# Reading an antibody interface on a Lutibacter DUF4377 protein

Target, a DUF4377 domain-containing protein from Lutibacter (possibly one domain of it): MKALLTFFTIISLAFGKNDQEVFTMKAIFDGFEDDTYFFTDSEDETYYIQEVTAEVTKTYDLKDIKYNGKTFNVTYETQKRIDENNEPYEVFVITKLTLVE

Starting antibody Fv, numbered sequentially along each chain: VH: EVQLVESGGGLVQPGGSLRLSCAASGFSVYKSDIHWVRQSPGKGLEWVARIFPLKDSTRYADSVKGRFTISADTSKNTAYLQMNSLRAEDTAIYYCSRIDYKRGRRFDYWGQGTLVTVSS VL: DIQMTQSPILLSASVGDRVTITCRASQDIYSFLAWYQQRTNGSPRLLIYSASTLRSGVPSRFSGSRSGTDFTLTISSLQPEDEADYYCQQTLRSPFTFGAGTKVEIK

Predicted structure:
């Protein structure tokens, strides 16, 4: 029997800052390694998240291995960064995290 | 000096098998998302499969599911594409590439490609 | 699957011309769009990622832009070495689909 997970609709928010898009997913946390937070959804798609906000970390410190294998509702967005050569790039940043019980 | 080198292409009959290799240097295959992309005169560039060995995660294009298997030997820093039940439409140059997920999502390095010809 | 519709298929232009190639995604891919150059007998070479971010070492005459699901690669002043095939690719999720390509020829 296939469990069909519903993808949540991407919510368009009024922009208060940068022209950012907000994403949501339900996914299993696979761990933190090599400065990257790994998630896998029900379609076996792997998501590579670079950062987590300080506010989220106060609730869920994902560097703690007790969260490995746990399912979360993840809210994340792209943010711009500048590398050491002044070249811009984008990263994914988790802004909200809810454990699925 | 990140480098990817494909090998193992050749001429094969329909229904035959080949195994392609993607030898990597300058980075760890174990910690990388390694992809195969093929290019044919009629279809252009087509994503085929990927492996992320750290999480033992694989995905395949619908056109190759059940026929192709992607794998990695981390002790050799090499990814493989086992291609079974080959068809004429699998004729292409096969590239391996990696995604740089730390600096945005981009396929930043590509090998030189290896030609697979499926012909009776 | 996300379809990438690229146009034109063939573009013939003179050295010094401004060249524009477009790519439309069948659904929202945000800024997860890359542009590649492929010269004869070469491998794809990443030019632009995240829709508009120029890869280090790529000439500044190349630029990318996004309007909704429409994406544009621009060469501001075409040079002889720019004769190549150009491809867009969505990088949001697998299968990571490509546009059909644009051949740019110098006339």
């Amino acid at each position: 029997m296939k469990a069909l997970l519903t993808f949540f609709t991407i919510i368009s928010l009024a922009f208060g800052k940068n022209d950012q898009e907000v994403f949501t997913m339900k996914a299993i946390f696979d761990g933190f390694e090599d400065d990257t937070y790994f998630f896998t959804d029900s379609e076996d798609e792997t998501y590579y998240i670079q950062e987590v906000t300080a506010e989220v970390t106060k609730t869920y410190d994902l560097k703690d291995i007790k969260y490995n294998g746990k399912t979360f509702n993840v809210t994340y967005e792209t943010q711009k960064r500048i590398d050491e050569n002044n070249e811009p790039y984008e990263v994914f940043v988790i802004t909200k995290l809810t454990l699925v019980e | 000096e990140v480098q990817l080198v494909e090998s193992g292409g050749g001429l094969v009959q329909p229904g035959g098998s080949l195994r392609l290799s993607c030898a990597a240097s300058g980075f760890s295959v174990y910690k990388s998302d390694i992809h195969w992309v093929r290019q044919s005169p009629g279809k252009g560039l087509e994503w085929v499969a990927r492996i992320f060995p750290l999480k033992d995660s694989t995905r395949y294009a619908d056109s190759v599911k059940g026929r192709f298997t992607i794998s990695a030997d981390t002790s050799k820093n090499t990814a493989y594409l086992q291609m079974n039940s080959l068809r004429a439409e699998d004729t292409a140059i096969y590239y391996c590439s990696r995604i740089d997920y730390k600096r945005g999502r981009r396929f930043d390095y590509w090998g030189q490609g290896t030609l697979v010809t499926v012909s009776s | 699957d996300i379809q990438m519709t690229q146009s034109p298929i063939l573009l013939s232009a003179s050295v010094g011309d401004r060249v524009t190639i477009t790519c439309r995604a069948s659904q929202d891919i945000y800024s997860f769009l890359a542009w590649y150059q492929q010269r004869t007998n070469g491998s794809p070479r990443l030019l632009i990622y995240s829709a508009s971010t120029l890869r280090s070492g790529v000439p500044s005459r190349f630029s990318g832009s996004r309007s909704g699901t429409d994406f544009t690669l621009t060469i501001s002043s075409l040079q002889p070495e720019d004769e190549a095939d150009y491809y867009c690719q969505q990088t949001l999720r697998s299968p990571f689909t490509f546009g059909a390509g644009t051949k740019v020829e110098i006339k």

The site lay mostly on the target's strands. It combined aromatic residues (Phe23, Phe38, Tyr48, Tyr89, Phe92) with many acidic ones, including Glu21, Glu45, Asp83, Glu90 and, on a loop, Asp34. All structures and binding effects here were predicted by computer, and none was measured. Each round edited the incumbent, the best design so far, and was compared with it.

## Round 1

Heavy-chain p.Tyr30Ser replaced a residue that grazed target Glu33, and light-chain p.Ser94Leu removed a hydroxyl that hydrogen-bonded to target Glu45. The pair was predicted to improve binding and became the incumbent.

Heavy-chain Ser30 made no lasting contact. Light-chain Leu94 lay against Glu45 and hydrogen-bonded to it through its own backbone. Adding packing while keeping a polar link may have helped, though neither edit was tested alone.

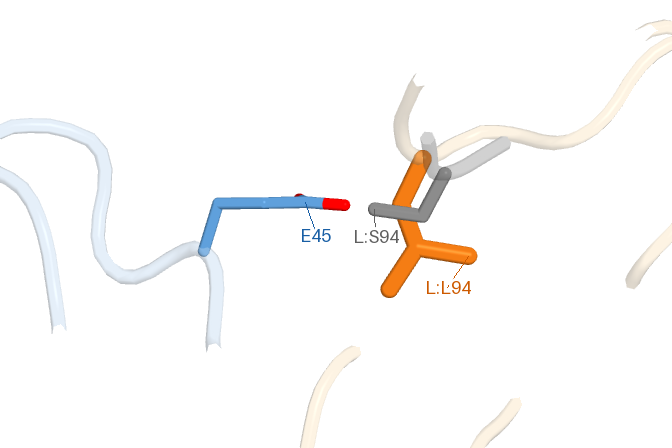
Light-chain p.Ser94Leu beside target Glu45, with the old side chain gray, the new one orange and the target blue. These views use one predicted model apiece and draw its polar contacts as dashes; the text counts only contacts that most of the models share.

## Round 2

Heavy-chain p.Lys102Glu reversed a charge that formed a salt bridge with target Asp34. Light-chain p.Phe32His changed a ring resting on target Phe23 and Phe92, and light-chain p.Ser56Gly altered a marginal contact with target Glu87. Predicted affinity was lower, so the incumbent stayed.

The histidine kept both aromatic contacts, and the glycine remained peripheral. Heavy-chain Glu102, however, put a negative charge beside Asp34. That repulsion was the likeliest cost among the three edits.

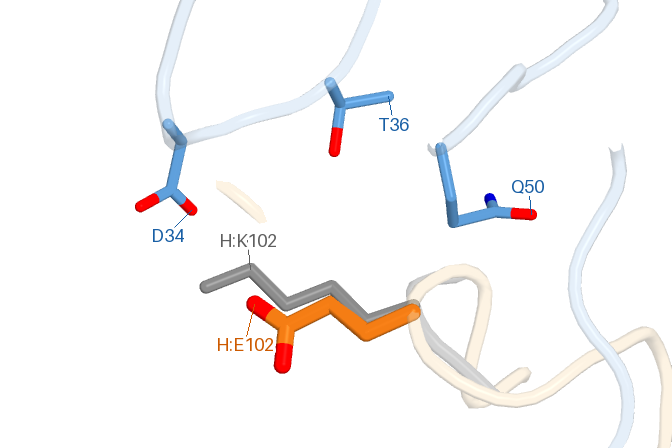
Heavy-chain p.Lys102Glu with target Asp34, Thr36 and Gln50.

## Round 3

Heavy-chain p.Lys31Ile changed a CDR-H1 lysine that only brushed target Asp34. The variant was predicted to bind more weakly and was dropped.

Isoleucine made similarly faint contact. Elsewhere, heavy-chain Arg105 lost a salt bridge to target Glu45, while heavy-chain Arg103 gained one to target Glu84. These exchanges did not clearly explain the result.

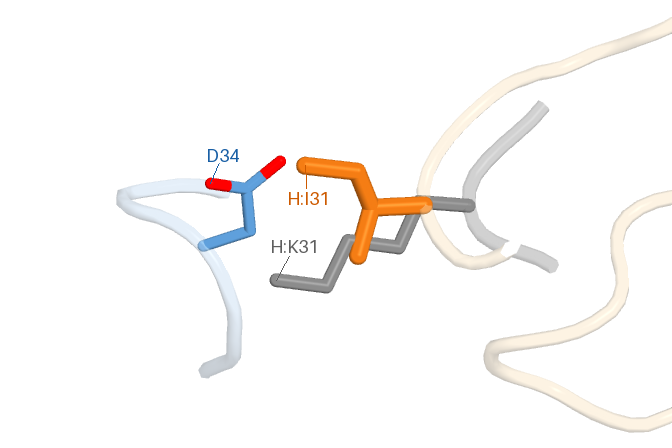
Heavy-chain p.Lys31Ile near target Asp34.

## Round 4

Heavy-chain p.Asp33Ile removed a hydrogen bond to target Tyr48, heavy-chain p.Lys102Leu removed the salt bridge to target Asp34, and light-chain p.Leu94Gly removed the side chain lying against target Glu45. By the model, this design was far less likely to bind, and it was discarded.

No reliable complex emerged, so new contacts could not be read. Disturbing three attachment points together may have been too much, but no single edit could be blamed.

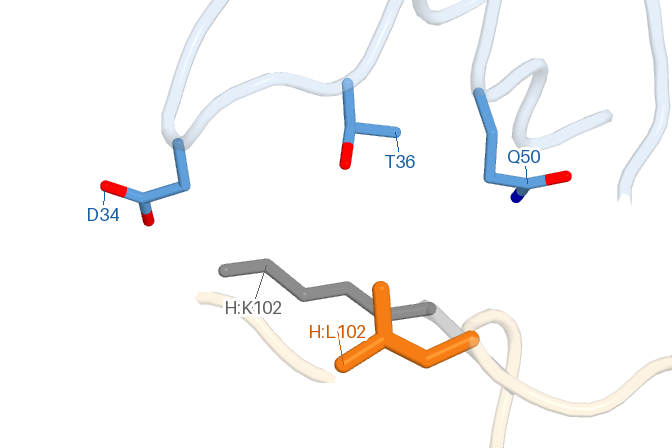
Heavy-chain p.Lys102Leu with target Asp34, Thr36 and Gln50.

## Round 5

Heavy-chain p.Leu54Val shortened a side chain touching target Glu33 and Phe38. Light-chain p.Tyr49Thr replaced a framework residue hydrogen-bonded to the backbone of target Pro88, and light-chain p.Arg93Asn replaced one at the fringe of target Glu43 and Glu45. The combination was predicted to be deleterious and was not kept.

The valine reached Phe38 but not Glu33, the threonine bonded to target Glu90 instead of Pro88, and the asparagine only skimmed target Lys2. Shorter reach and one less positive charge near an acidic surface could both have contributed.

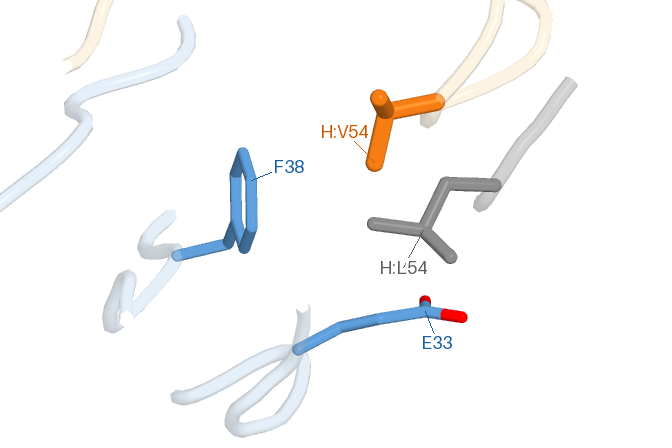
Heavy-chain p.Leu54Val with target Glu33 and Phe38.

## Round 6

Heavy-chain p.Ser57Phe enlarged a residue that grazed target Thr46. Heavy-chain p.Tyr101Phe took the hydroxyl from a tyrosine that hydrogen-bonded to target Asp34 and rested on target Thr36, Phe38 and Tyr48. Light-chain p.Leu94Asn changed the leucine against target Glu45. Together they were predicted to impair binding, leaving the incumbent in place.

Heavy-chain Phe57 settled against Thr46, and light-chain Asn94 hydrogen-bonded to Glu45 without the leucine's packing. Heavy-chain Phe101 kept Tyr48 and a backbone bond to target Gln50 but lost Asp34, Thr36 and Phe38. The hydroxyl may have held the ring in position, although the accompanying edits left this uncertain.

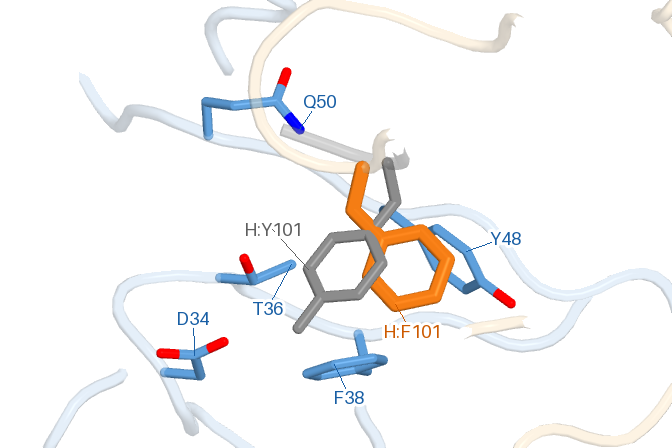
Heavy-chain p.Tyr101Phe with target Asp34, Thr36, Phe38, Tyr48 and Gln50.

## Round 7

Light-chain p.Arg93Ile replaced the CDR-L3 arginine in glancing contact with target Glu43 and Glu45. Predicted affinity was much lower, and the edit was rejected.

The model found no dependable binding arrangement. Such slight contacts hardly explained so large a loss. Longer-range attraction to the glutamates was one possibility, since the asparagine in round 5 had also removed this charge.

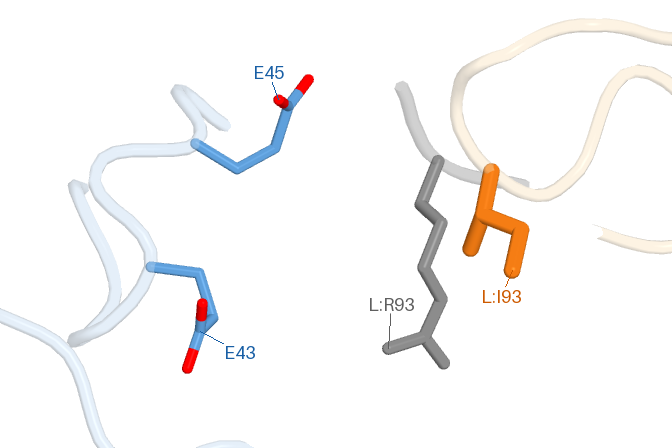
Light-chain p.Arg93Ile near target Glu43 and Glu45.

## Round 8

Heavy-chain p.Asp33Ile again removed the hydrogen bond to target Tyr48. Heavy-chain p.Arg105Thr gave up a salt bridge to target Glu45 and a bond to the backbone of target Thr46. Light-chain p.Leu92Phe changed a residue that brushed Glu45. This design was predicted to bind more tightly and became the incumbent.

Heavy-chain Ile33 now lay against Tyr48 while heavy-chain Thr105 hydrogen-bonded to it. Light-chain Phe92 had no persistent contact. A tyrosine offers both a nonpolar face and a polar tip, and the two heavy-chain edits may have suited it jointly. Ile33 was evidently acceptable in different company from that of round 4.

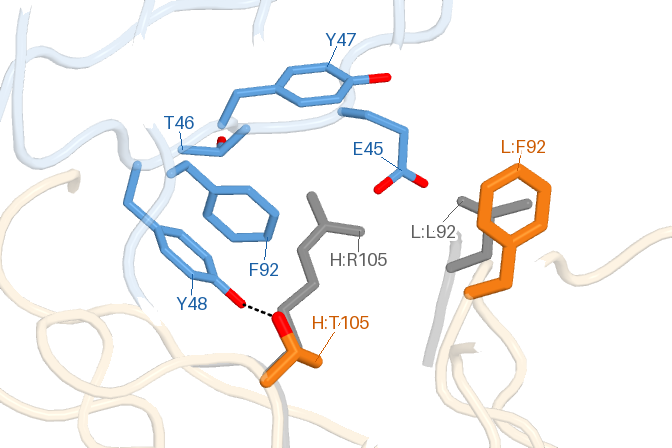
Heavy-chain p.Arg105Thr and light-chain p.Leu92Phe with target Glu45, Thr46, Tyr47, Tyr48 and Phe92.

## Round 9

Heavy-chain p.Lys31Ile was tried on the new incumbent, where the lysine lay against target Asp34 and formed a salt bridge with it. The edit was predicted to be strongly deleterious and was dropped.

Isoleucine scarcely reached Asp34, and heavy-chain Thr105 lost its bond to target Tyr48. The larger penalty than in round 3 plausibly reflected the salt bridge now at stake.

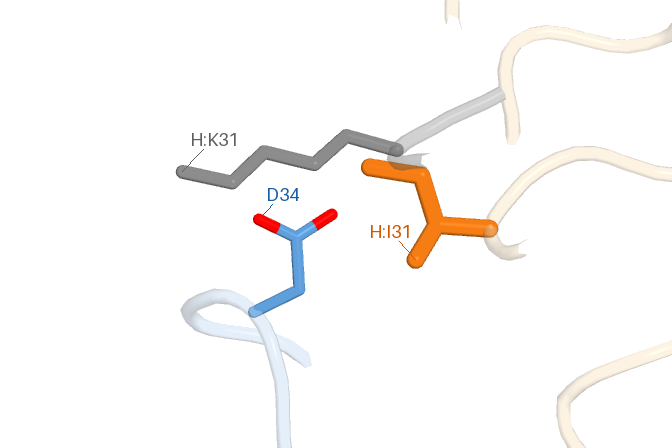
Heavy-chain p.Lys31Ile beside target Asp34.

## Round 10

Heavy-chain p.Arg103Asn replaced a CDR-H3 arginine that paired with target Asp83 and rested on target Tyr89. The model made the variant much less likely to bind, so the arginine stayed.

No trustworthy pose was obtained. Asparagine is short and neutral, and probably could neither complement the aspartate's charge nor cover the aromatic ring.

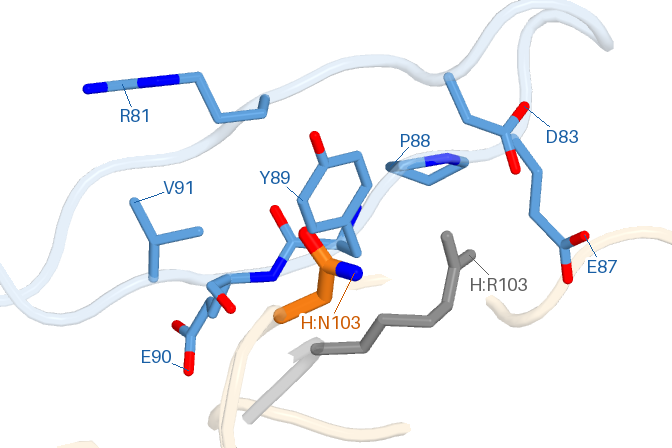
Heavy-chain p.Arg103Asn, laid onto the earlier design's pose, near target Asp83, Tyr89 and Glu90.

## Round 11

Light-chain p.Ser50Asn enlarged a CDR-L2 serine hydrogen-bonded to target Glu90. It was predicted to impair binding severely and was not kept.

Asparagine touched Glu90 without the hydrogen bond, and the antibody shifted. Heavy-chain Gly104 lost its backbone-to-backbone bond with Glu90, and heavy-chain Thr105 lost its bond to target Tyr48. The position seemed to have too little room for the larger side chain.

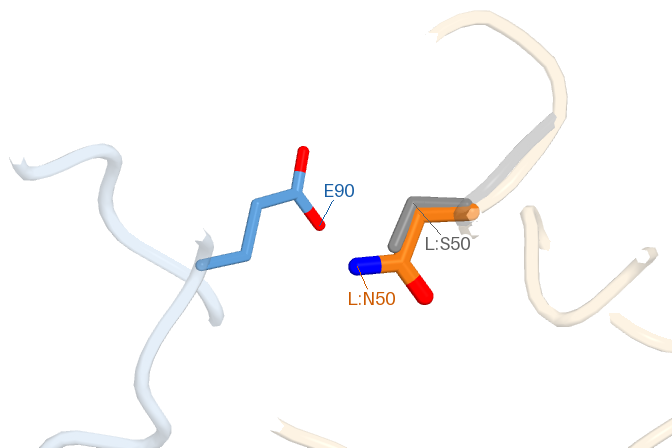
Light-chain p.Ser50Asn at target Glu90, with the old binder laid onto the new pose.

## Round 12

Heavy-chain p.Phe52Leu replaced a CDR-H2 ring that contacted target Phe38, Thr46 and Tyr48. Predicted affinity was higher, and the variant became the incumbent.

Leucine kept only Phe38. However, heavy-chain Lys55 regained a hydrogen bond to the backbone of target Asp30, and heavy-chain Tyr101 gained packing against target Asp34. A smaller hydrophobic residue may have let its neighbors settle better.

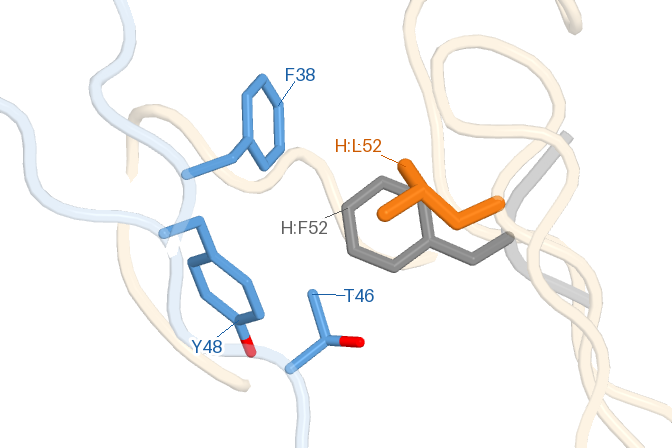
Heavy-chain p.Phe52Leu with target Phe38, Thr46 and Tyr48.

## Round 13

Heavy-chain p.Phe107Leu changed a CDR-H3 residue with no steady hold on the target. The edit was predicted to be neutral, and the incumbent stood.

Leucine also stayed clear of the target. Heavy-chain Thr105 lost its bond to target Tyr48, suggesting that this bond alone was not decisive.

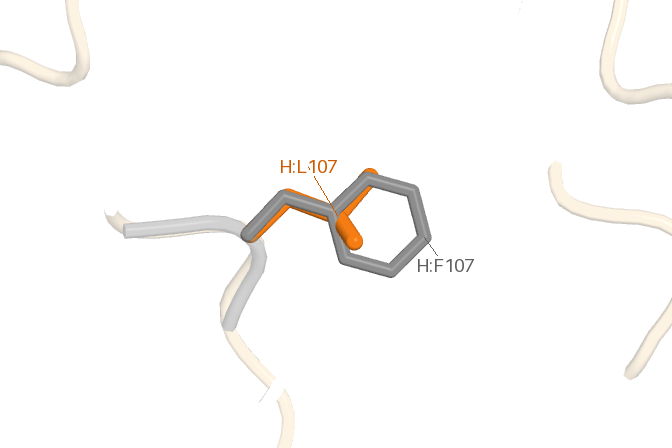
Heavy-chain p.Phe107Leu, with no target residue close enough to draw.

## Round 14

Heavy-chain p.Pro53Ala altered a CDR-H2 proline that made no sustained target contact. Predicted affinity was about the same, and the edit was not adopted.

Alanine made no such contact either. The loop apparently did not need proline's rigidity to present its neighboring residues.

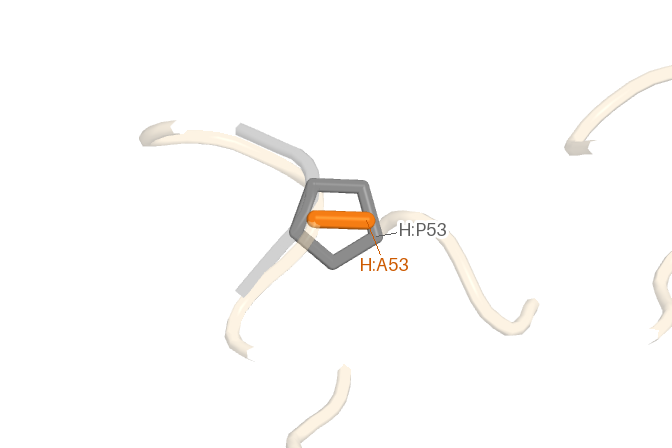
Heavy-chain p.Pro53Ala, with no target residue within drawing range.

## Round 15

Heavy-chain p.Lys31Ile returned alongside heavy-chain p.Phe107Leu. In this incumbent the lysine touched target Asp34 without a salt bridge, and the phenylalanine still lacked steady contact. By the model, the variant was about as likely to bind, so the incumbent remained.

Isoleucine preserved the Asp34 contact, and the leucine stayed off the target. Light-chain Ser56 gained a hydrogen bond to target Glu87. With no salt bridge to lose, and packing retained, isoleucine may have cost less than before, though the second edit could also have mattered.

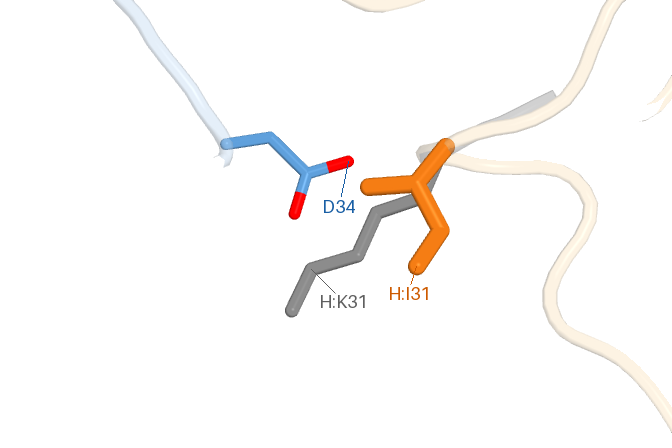
Heavy-chain p.Lys31Ile against target Asp34.

## Round 16

Heavy-chain p.Tyr101His changed the ring spanning target Asp34, Thr36, Phe38 and Tyr48. Light-chain p.Ser31Arg replaced a serine bonded to target Glu21 through both backbone and side chain. The design was predicted to bind far more weakly and was discarded.

Histidine kept the hydrogen bond to Asp34 but lost packing there and on Phe38. Arginine left Glu21 for the backbone of target Asp19 and a salt bridge with target Glu90. Either change could have been costly, and the added charge pairing did not compensate.

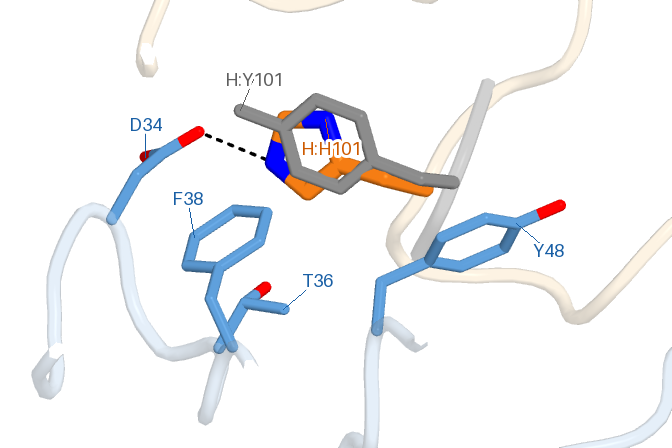
Heavy-chain p.Tyr101His with target Asp34, Thr36, Phe38 and Tyr48.

## Round 17

Heavy-chain p.Lys31His replaced the lysine resting on target Asp34. Binding was predicted to be essentially unchanged, and lysine was retained.

Histidine kept the contact and added a hydrogen bond to Asp34. As in round 15, this background seemed to accept another side chain that maintained the packing.

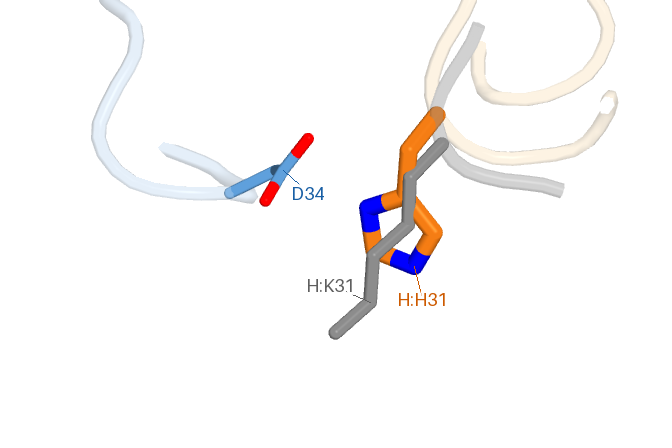
Heavy-chain p.Lys31His beside target Asp34.

## The resulting design and what the target wants

The best design overall came from round 12: VH: EVQLVESGGGLVQPGGSLRLSCAASGFSVSKSIIHWVRQSPGKGLEWVARILPLKDSTRYADSVKGRFTISADTSKNTAYLQMNSLRAEDTAIYYCSRIDYKRGTRFDYWGQGTLVTVSS VL: DIQMTQSPILLSASVGDRVTITCRASQDIYSFLAWYQQRTNGSPRLLIYSASTLRSGVPSRFSGSRSGTDFTLTISSLQPEDEADYYCQQTFRLPFTFGAGTKVEIK

It carried heavy-chain p.Tyr30Ser, p.Asp33Ile, p.Phe52Leu and p.Arg105Thr, with light-chain p.Leu92Phe and p.Ser94Leu. Its interface was modelled with confidence, and it was predicted to bind far more tightly than the starting antibody.

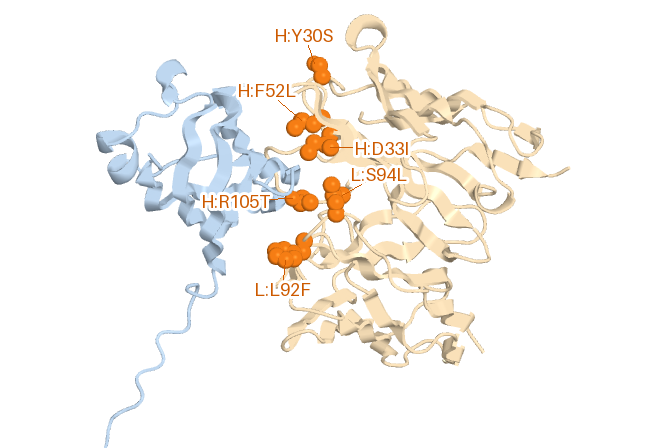
The final complex, with the target pale blue, the binder pale orange and side chains that differ from the start as orange spheres.

The predictions favored hydrophobic cover for the target's aromatic residues: heavy-chain Leu52 and Leu54 on Phe38, heavy-chain Ile33 on Tyr48 with Thr105 as a polar partner, and heavy-chain Tyr101 across both. Light-chain Tyr30 and Phe32 covered target Phe23, the latter also reaching target Phe92. Only the benefit of Leu52 was isolated.

For the acidic residues, the predictions favored positive charge at heavy-chain Arg103, facing target Asp83, and at light-chain Arg93, near target Glu43 and Glu45. Heavy-chain Lys102 facing target Asp34 was supported only by combined edits. Small hydroxyl side chains suited target Glu90 (light-chain Ser50) and, less certainly, target Glu21 (light-chain Ser31).

Heavy-chain positions 53 and 107 tolerated the edits tried, whereas tolerance at heavy-chain 31 depended on the background. The predictions argued against placing an acid beside target Asp34, stripping either of those two arginines, enlarging light-chain Ser50, or giving up the broad reach of heavy-chain Tyr101.